# Nanobody recognition of an SH3 domain-containing protein

The target was an SH3 domain-containing protein from Rhodobacterales: MGSHQVVADWDAAYDDPILLKEGEEFWLTGKTDNWDGYVWVWAKNQAGQEGWIPDNLANSIGSKTYATTDFSALELTCRQGEELHGRAETHGWVLCKNAVGLEGWVPAKNLKRIPNP

The starting binder was a nanobody, numbered sequentially along its chain: EVQLLESGGGEVQPGGSLRLSCAASGFTVSDYAMSWYRQAPGKQREWVSTISIRGRTYYAESVKGRFTISRDNAKNTLYLQMSSLRAEDTAVYYCAKGSGMSSYGGGGSTSWGQGTLVTVKP

Predicted structure:
Amino acid sequence: MGSHQVVADWDAAYDDPILLKEGEEFWLTGKTDNWDGYVWVWAKNQAGQEGWIPDNLANSIGSKTYATTDFSALELTCRQGEELHGRAETHGWVLCKNAVGLEGWVPAKNLKRIPNP
Amino acid sequence: EVQLLESGGGEVQPGGSLRLSCAASGFTVSDYAMSWYRQAPGKQREWVSTISIRGRTYYAESVKGRFTISRDNAKNTLYLQMSSLRAEDTAVYYCAKGSGMSSYGGGGSTSWGQGTLVTVKP
């Protein structure tokens, strides 16, 4: 991914974000949402955390569902003008790390990619 | 079809109180983080408050202690109780449905209503 500049503030709420580990069995309740052309699914993990996740994280094998990668729904608070390093993007969100090493998702709409020289 | 209908705005004197309502249809409010935003004339939209899926509440520093966000799941309705209103609170207030990652935060919401105007007289 690379460097991004924050063009609009984002305020995360740190309220027990759902966590999934690659290969972990988890459960879908059948709730779905379509937002801005992306499909989100409601998930429940083994620890009892629940939340919306990108649909591409669910790998169904038979009657069971497994996580395709490590995932945390944790978001990152950021302020206009801040430079963040992005390492992944899905469903209109960028996984960013700030200057002090904190990592979390930021909406792509709040970011502008800074080309490297 | 997602719809958000804000109401409860009006004119108040400084120090006054208002309760804003946001009637939601097409989705269940308790399944999403729900937020209030405001936009004063000539300014960018400003985040005001969020209630998380689990019911935890968050506030912008400028409104902390004066505004209270809540929801009534039986009525599928979000509220903003505003007190100790000041001239700088004058704005159009929008409720917003979170989605995706924003289920735990504000700022990136994709669905708003038409808004409800709050005017605090100078």
């Amino acid at each position: 991914m690379g460097s991004h500049q924050v063009v609009a503030d984002w305020d995360a709420a740190y309220d027990d974000p759902i966590l999934l580990k690659e290969g972990e069995e988890f459960w879908l309740t059948g709730k779905t949402d379509n937002w801005d052309g992306y499909v989100w699914v409601w998930a429940k993990n083994q620890a009892g955390q629940e939340g919306w996740i990108p649909d591409n994280l669910a790998n169904s094998i038979g009657s069971k569902t497994y996580a395709t990668t490590d995932f945390s729904a944790l978001e990152l608070t950021c302020r206009q003008g801040e430079e963040l390093h992005g390492r992944a993007e899905t469903h209109g969100w960028v996984l960013c790390k700030n200057a002090v090493g904190l990592e979390g998702w930021v909406p792509a709409k709040n970011l502008k990619r800074i080309p490297n020289p | 079809e997602v719809q958000l209908l804000e109401s409860g705005g009006g004119e108040v004197q400084p120090g006054g109180s208002l309760r804003l309502s946001c009637a939601a249809s097409g989705f269940t409010v308790s399944d999403y983080a729900m937020s209030w935003y405001r936009q004063a004339p000539g300014k960018q939209r400003e985040w005001v408050s969020t209630i998380s899926i689990r019911g935890r509440t968050y506030y912008a520093e400028s409104v902390k202690g004066r505004f209270t966000i809540s929801r009534d799941n039986a009525k599928n309705t979000l509220y903003l109780q505003m007190s100790s209103l000041r001239a700088e609170d004058t704005a159009v207030y929008y409720c917003a449905k979170g989605s995706g990652m924003s289920s735990y935060g504000g700022g990136g919401s994709t669905s708003w209503g038409q808004g409800t105007l709050v005017t605090v007289k100078p």

All structures and binding outcomes described here were predicted by computer, and none was measured.

## 1. Met101Val and Tyr104Val

Valine replaced two residues in the binder's CDR3. Met101 had nestled among target Trp40, Pro54, Phe71, Glu75, Trp93 and Trp105, while Tyr104 had rested against target Ala13 and Asp15.

For binding to the target, the pair was predicted to be detrimental, and the starting design remained the reference. No reliable pose emerged. Valine may have been too short for the aromatic pocket around binder position 101, although either mutation could have been responsible.

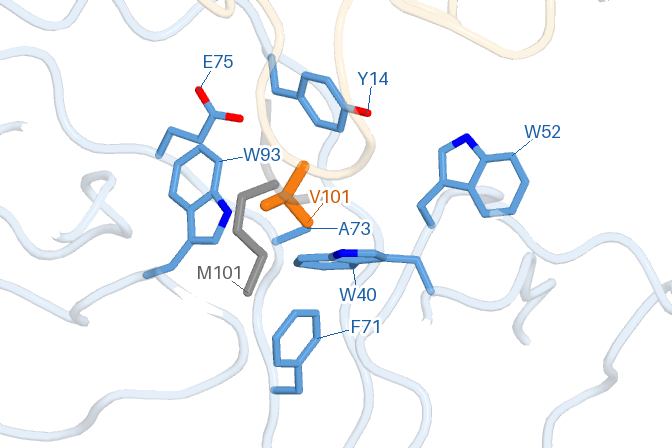
Met101Val beside target Trp40, Phe71 and Trp93, with the old side chain gray, the new one orange and target residues blue. These views use one predicted model apiece and draw its polar contacts as dashes; only those that persist from model to model count as bonds in the text.

## 2. Ser103Leu and Thr110Ser

Binder Ser103, which had grazed target Trp52 and Glu75, became leucine. Binder Thr110, which had leaned on target Trp35, became serine.

The variant was modelled as about as good a binder as the reference and was not kept. Leu103 only brushed the target and Ser110 made no lasting contact, but binder Tyr104 gained contact with target Trp10 and Asp11. Gains and losses may have cancelled.

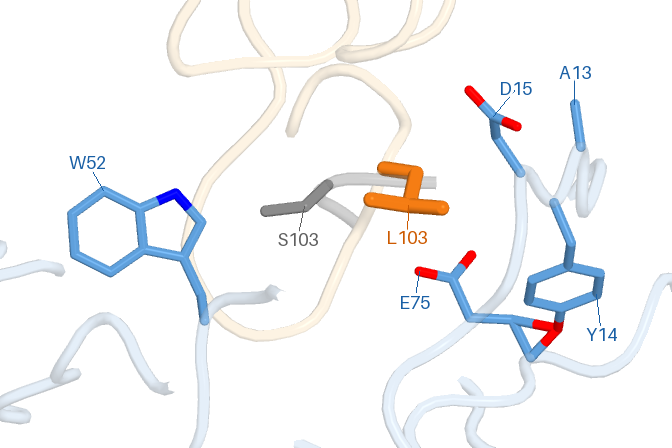
Ser103Leu near target Ala13, Tyr14, Asp15 and Glu75.

## 3. Lys97Leu and Gly108Asp

Leucine replaced binder Lys97, the salt-bridge partner of target Asp33. Aspartate replaced binder Gly108, which had skimmed target Trp10 and Pro107.

After these mutations, the binder showed a large loss in predicted affinity relative to the reference and could not be placed with confidence. Removing a salt bridge while adding negative charge plausibly suited this acidic surface poorly.

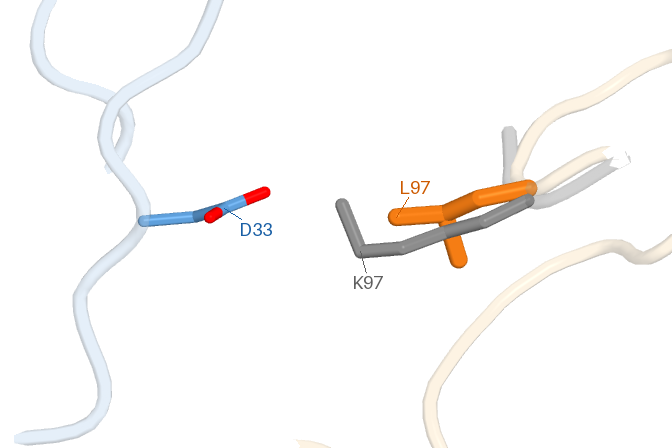
Lys97Leu beside target Asp33, with the variant superposed on the earlier pose.

## 4. Asp31Ser, Ser102Met and Gly105Ser

Binder Asp31 and Gly105 became serine, and Ser102 became methionine. Asp31 had formed a salt bridge with target Lys31 and a backbone hydrogen bond to target Trp52. The Ser102 backbone had bonded to target Glu75, and Gly105 had lightly touched target Asp11 to Ala13.

Swapping in these residues left a weaker predicted binder, with no dependable pose. The missing charge pair was one possible cause, inseparable from the other changes.

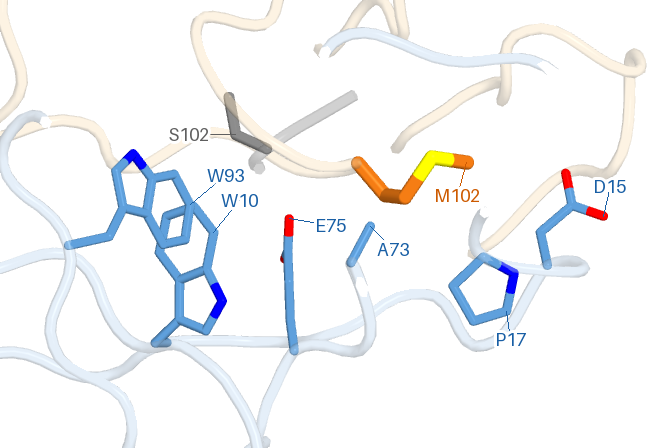
Ser102Met near target Glu75 and Trp93, with the variant overlaid on the earlier pose.

## 5. Tyr32Phe and Arg54Lys

In the binder's CDR1, Tyr32, which lay against target Asp33 and Trp52, became phenylalanine. In CDR2, Arg54, hydrogen-bonded to the backbone of target Asp15 and Asp16, became lysine.

For binding, the pair was computed to be beneficial, and the variant became the reference. Phe32 kept the same neighbours, suggesting that the hydroxyl was dispensable. Lys54 touched target Asp15 and formed a salt bridge with Asp16, a plausible but unisolated source of the gain.

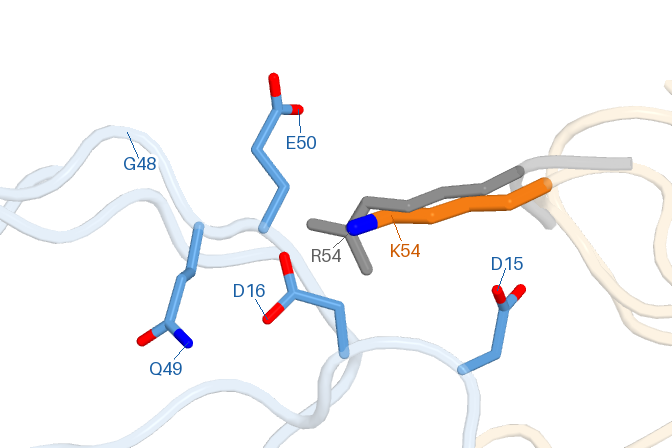
Arg54Lys beside target Asp15 and Asp16.

## 6. Ile53Val, Lys54Ser and Met101Phe

Binder Ile53, against target Trp42, became valine; Lys54, paired with target Asp16, became serine; and Met101, in the aromatic pocket, became phenylalanine.

The variant was predicted to bind about as well as the reference, which was retained. Val53 still met target Trp42, and Ser54 traded the salt bridge for a hydrogen bond to target Asp15. Phe101 kept the pocket contacts and also reached target Pro54 and Glu75. The pocket apparently accepted a ring, perhaps offsetting the lost charge.

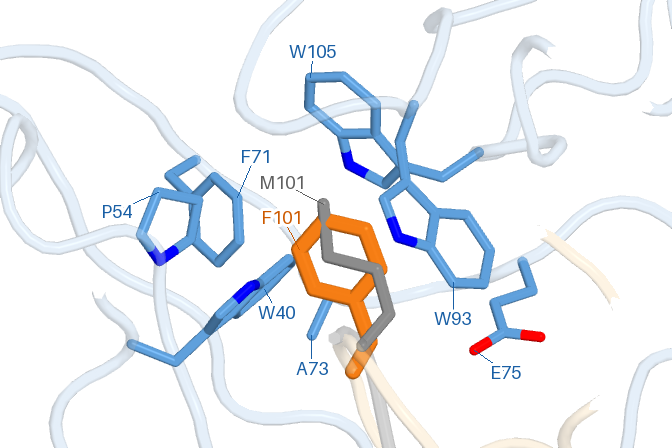
Met101Phe among target Trp40, Phe71, Trp93 and Trp105.

## 7. Ser52Thr and Tyr104Arg

Threonine replaced binder Ser52, which had hydrogen-bonded to target Asp15. Arginine replaced binder Tyr104, which in this reference lay against target Asp11.

After these mutations, the binder showed a gain in predicted affinity and became the reference. Thr52 preserved its bond, while Arg104 contacted target Trp10 and Asp11 and bonded to the latter's backbone. The binder's Ile53 backbone also gained a bond to target Asp15. Arginine probably suited this acidic loop, though threonine may have contributed.

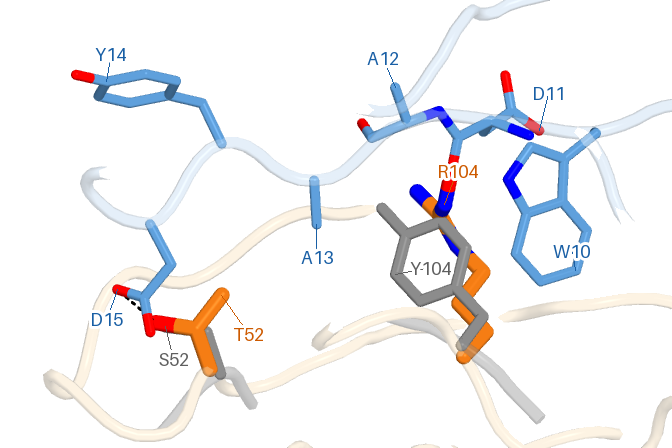
Tyr104Arg and Ser52Thr along target Trp10 to Asp15.

## 8. Phe32Ile and Gly100Leu

Binder Phe32, against target Asp33 and Trp52, became isoleucine. Binder Gly100, in faint contact with target Trp40 and Trp52, became leucine.

These swaps left a much weaker binder in the prediction, without a trustworthy pose. Leucine may have crowded the tryptophans, and isoleucine may have been a poor substitute for a flat ring.

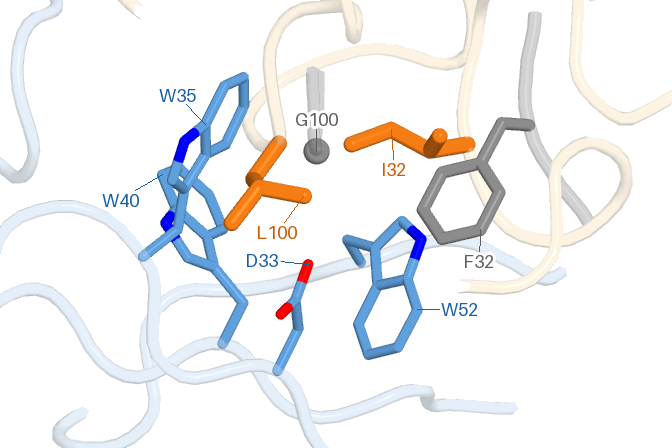
Gly100Leu and Phe32Ile near target Asp33, Trp35, Trp40 and Trp52.

## 9. Gly100Val, Ser103Asp and Ser109Tyr

Binder Gly100, beside the target tryptophans, became valine, Ser103 aspartate and Ser109 tyrosine. Ser103 had touched target Trp10 and bonded through its backbone to target Glu75, while Ser109 had hydrogen-bonded to target Asp36.

For binding, the combination was predicted to be strongly detrimental, and its pose was uncertain. Bulk in place of small residues and a carboxylate near target Glu75 were both plausible penalties.

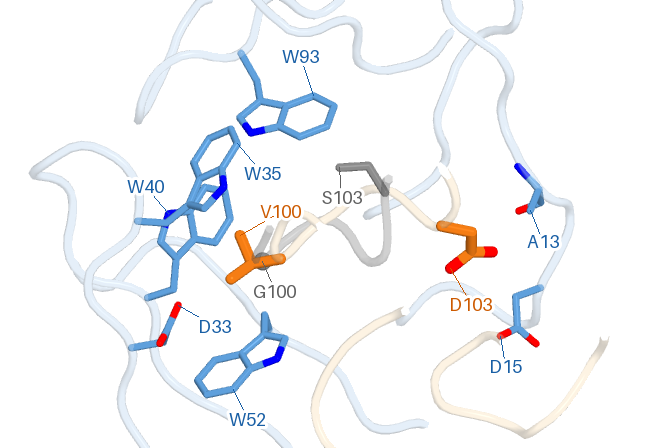
Ser103Asp and Gly100Val near target Ala13, Asp15, Trp40 and Trp52.

## 10. Arg104Tyr and Ser109Ala

Binder Arg104, engaged with target Trp10 and Asp11, reverted to tyrosine. Binder Ser109, bonded to target Asp36, became alanine.

The variant was computed to be a worse binder than the reference. The pose shifted, bringing Tyr104 against target Pro17, Gly51 and Ala73, with a hydrogen bond to the target's Trp52 backbone. Ala109 had no stable partner, and binder Ile53 and Lys54 lost backbone bonds to target Asp15. The new contacts apparently failed to repay these losses.

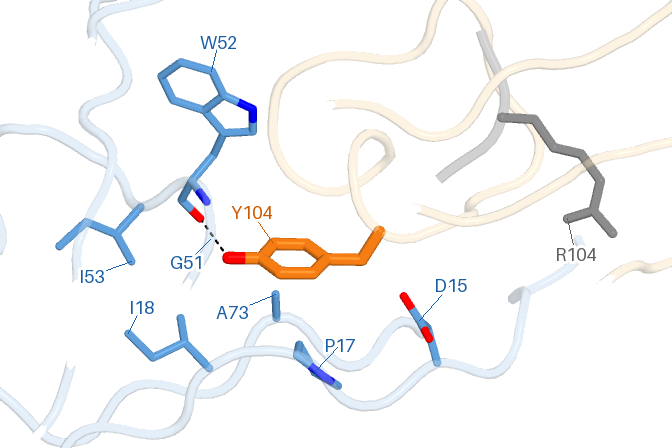
Arg104Tyr near target Pro17, Gly51, Trp52 and Ala73, with the old binder superposed on the new pose.

## 11. Phe32Leu and Gly100Asp

Leucine replaced binder Phe32, the neighbour of target Asp33 and Trp52. Aspartate replaced binder Gly100, which had grazed target Trp40 and Trp52.

After these mutations, expected affinity fell far below that of the reference, and no convincing pose was found. Placing a charge among tryptophans was probably costly, though the loss of the ring again confounded the reading.

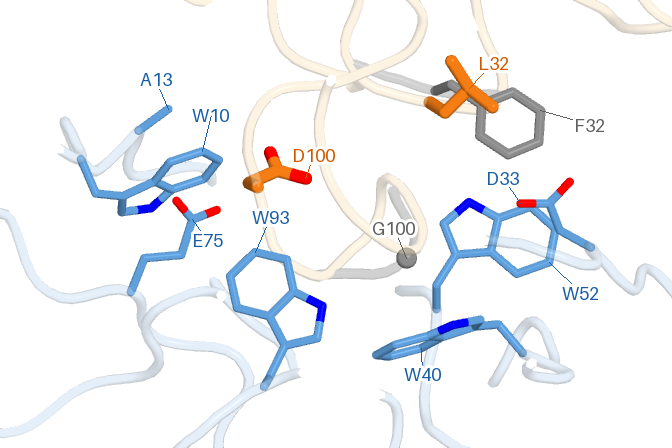
Gly100Asp and Phe32Leu near target Asp33, Trp40 and Trp52, with the variant overlaid on the earlier pose.

## 12. Phe32Trp and Ser109Asp

Binder Phe32, against target Asp33 and Trp52, was enlarged to tryptophan. Binder Ser109, the hydrogen-bond partner of target Asp36, became aspartate.

Swapping in the pair left a far weaker predicted binder. Trp32 kept the same neighbours, but Asp109 sat close to the like charge of target Asp36. Binder Asp31, Ile53 and Lys54 all lost backbone bonds to the target. Repulsion, the larger ring or both may have loosened the fit.

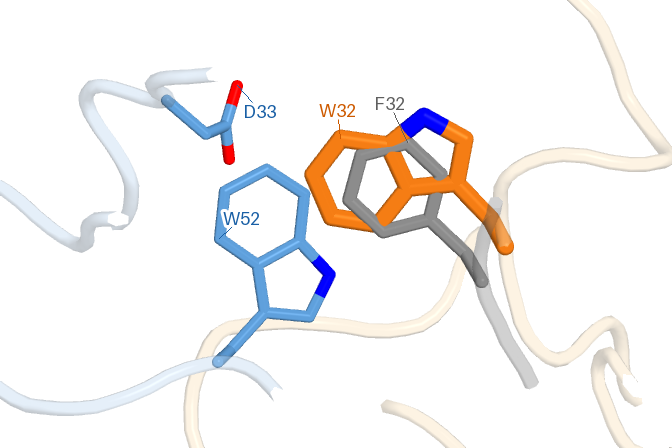
Phe32Trp beside target Asp33 and Trp52.

## 13. Ser99Gly and Ser102Gly

Two serines in the binder's CDR3 became glycine. Ser99 had rested on target Trp35, and Ser102 had scarcely reached target Ala13 and Glu75.

For binding, the pair was modelled as beneficial, giving a new reference. Gly99 only brushed target Asp33, Trp35 and Trp93, as Gly102 did target Glu75 and Trp93. The contacts did not explain the gain; glycine may have eased the loop's turn around binder Met101.

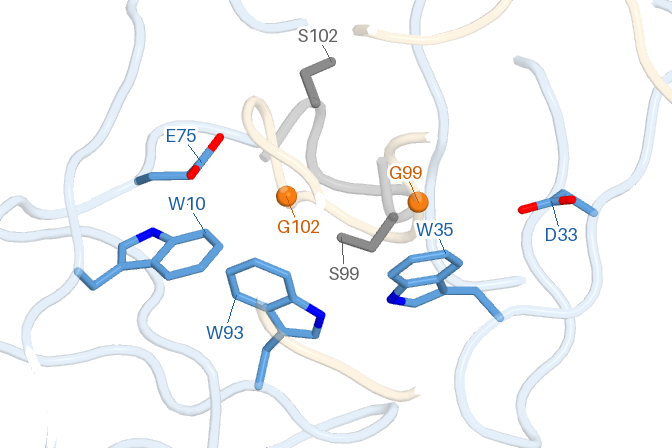
Ser99Gly and Ser102Gly near target Trp35, Glu75 and Trp93.

## 14. Gly99Ser and Arg104Tyr

Binder Gly99, lightly touching target Trp35 and its neighbours, reverted to serine. Binder Arg104, bonded to the target's Asp11 backbone, reverted to tyrosine.

The variant was predicted to be a worse binder than the reference. Ser99 again rested on target Trp35, while Tyr104 met target Ala13 without arginine's hydrogen bond. Bonds to target Asp15 and Asp36 also disappeared. Together with variant 10, this suggested a preference for arginine over tyrosine, though neither isolated it.

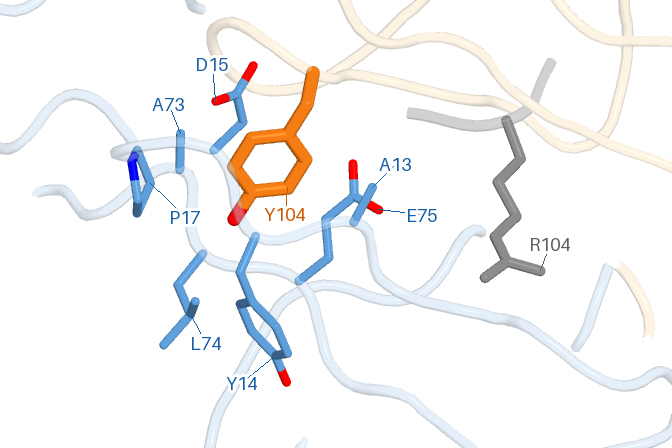
Arg104Tyr near target Ala13, Tyr14 and Asp15, with the old binder overlaid on the new pose.

## 15. Asp31Lys and Ser103Asn

Lysine replaced binder Asp31, which had paired with target Lys31 and bonded to target Trp52. Asparagine replaced binder Ser103, which had touched target Ala13 and held target Glu75 through both backbone and hydroxyl.

After these mutations, the binder showed a large loss in computed affinity and had no reliable pose. The charge reversal probably turned attraction into repulsion, and asparagine may have disturbed serine's close-fitting hydrogen bonds.

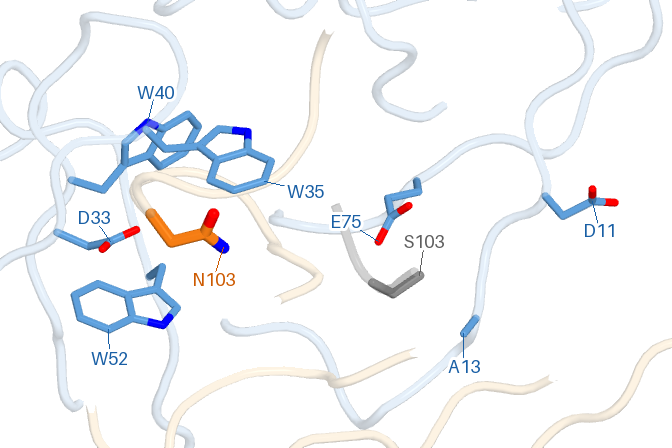
Ser103Asn near target Ala13 and Glu75, with the variant superposed on the earlier pose.

## 16. Gly99Glu and Met101Leu

Binder Gly99, which had skimmed target Asp33, Trp35 and Trp93, became glutamate. Binder Met101, in the aromatic pocket, became leucine.

These swaps left a weaker binder in the model. Glu99 lay against target Trp35 and Leu101 kept most pocket contacts, but binder Ser109 let go of target Asp36. An added acid near target Asp33, or leucine's branched shape, may have been unfavorable.

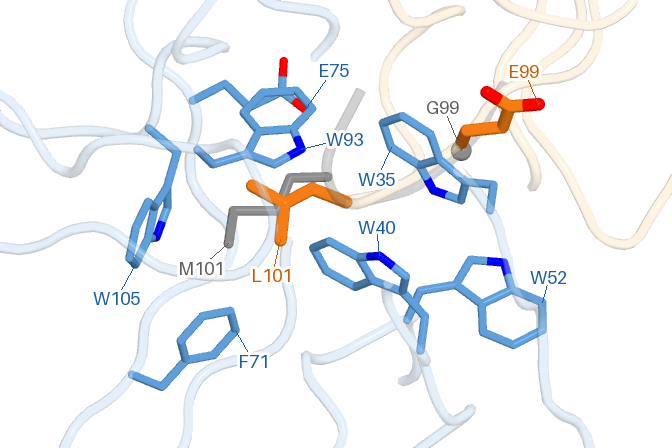
Met101Leu and Gly99Glu among target Trp35, Trp40, Phe71 and Trp93.

## 17. Gly98Leu, Arg104Lys and Gly107Ile

Binder Gly98 became leucine, Arg104 lysine and Gly107 isoleucine. Gly98 had grazed target Trp35, Arg104 had bonded to the target's Asp11 backbone, and Gly107 had brushed target Trp10, Pro107, Lys109 and Asn110.

For binding, the set was predicted to be beneficial, and it entered the reference. Lys104 lay along target Asp11 to Ala13, while Leu98 and Ile107 made only glancing contacts. Binder Gly105 and Gly108 gained backbone bonds to target Asp11 and Asn110, respectively, and binder Ser109 met target Trp10. A resettled CDR3 apparently outweighed the bonds to target Asp15 lost by binder Thr52 and Ile53.

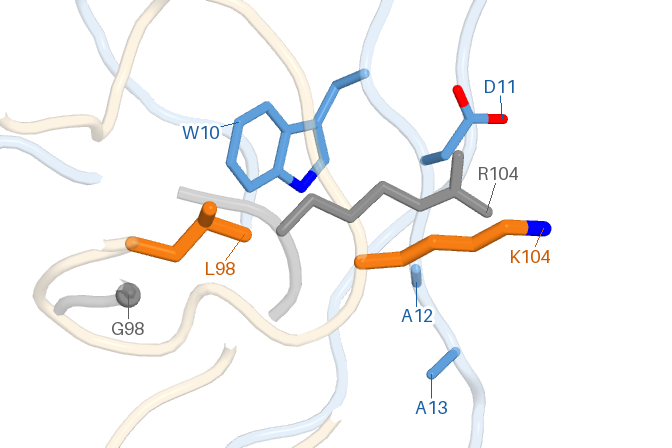
Arg104Lys and Gly98Leu near target Trp10 to Ala13.

## 18. Gly100Pro and Gly105Thr

Proline replaced binder Gly100, loosely bordered by target Trp35, Trp40, Trp52 and Trp93. Threonine replaced binder Gly105, whose backbone had bonded to that of target Asp11.

The variant was predicted to be a far worse binder than the reference. Pro100 pressed against target Trp35, Trp40 and Trp52, and Thr105 hydrogen-bonded to target Asp11. However, binder Met101 lost target Phe71, and binder Ser103 lost bonds to target Ala13 and Glu75. Stiffening the loop may have cost more than the added contacts supplied.

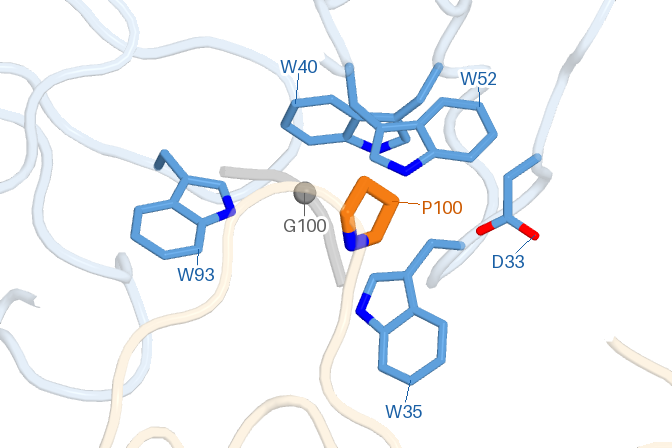
Gly100Pro among target Trp35, Trp40, Trp52 and Trp93.

## The resulting design and the target's preferences

Variant 17 was the best overall, predicted to bind far better than the start: EVQLLESGGGEVQPGGSLRLSCAASGFTVSDFAMSWYRQAPGKQREWVSTITIKGRTYYAESVKGRFTISRDNAKNTLYLQMSSLRAEDTAVYYCAKLGGMGSKGGIGSTSWGQGTLVTVKP

It carried Tyr32Phe, Ser52Thr, Arg54Lys, Gly98Leu, Ser99Gly, Ser102Gly, Tyr104Lys and Gly107Ile, and its interface was modelled with confidence.

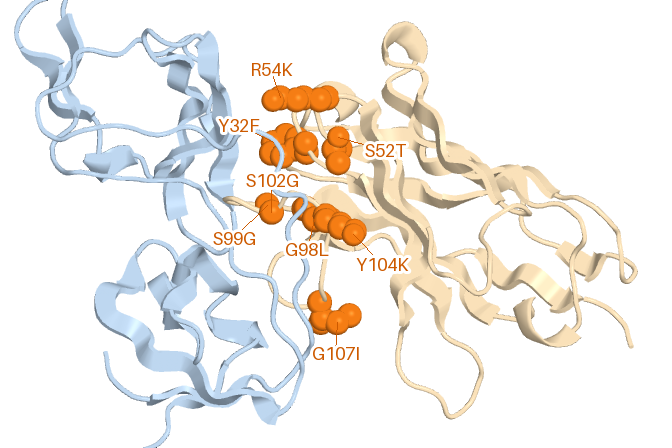
The final complex, with the target pale blue, the binder pale orange and side chains differing from the start as orange spheres.

The predictions favored a hydrophobic anchor at binder position 101, among target Trp40, Phe71, Trp93 and Trp105. Methionine served and phenylalanine appeared tolerated, whereas valine and leucine occurred only in poorer variants. Binder Phe32 against target Trp52 and binder Ile53 against target Trp42 extended the nonpolar contact.

Around this core they favored complementary charges: binder Asp31 with target Lys31, binder Lys97 with target Asp33, and binder Lys54 and Arg56 with target Asp16 and Asp15. Lysine or arginine suited binder position 104 beside target Asp11. Small residues completed the fit, with binder Ser103 bonding to target Glu75, binder Ser109 lying among target tryptophans, and binder Gly105 and Gly108 offering their backbones.

Because mutations always came in groups, these preferences remained inferences. The predictions disfavored new acids in CDR3, loss of the charges at binder positions 31 and 97, and aliphatic or larger replacements for binder Phe32. Most consistently, they favored glycine flanking the anchor: every variant that replaced binder Gly100 was predicted to bind far more weakly.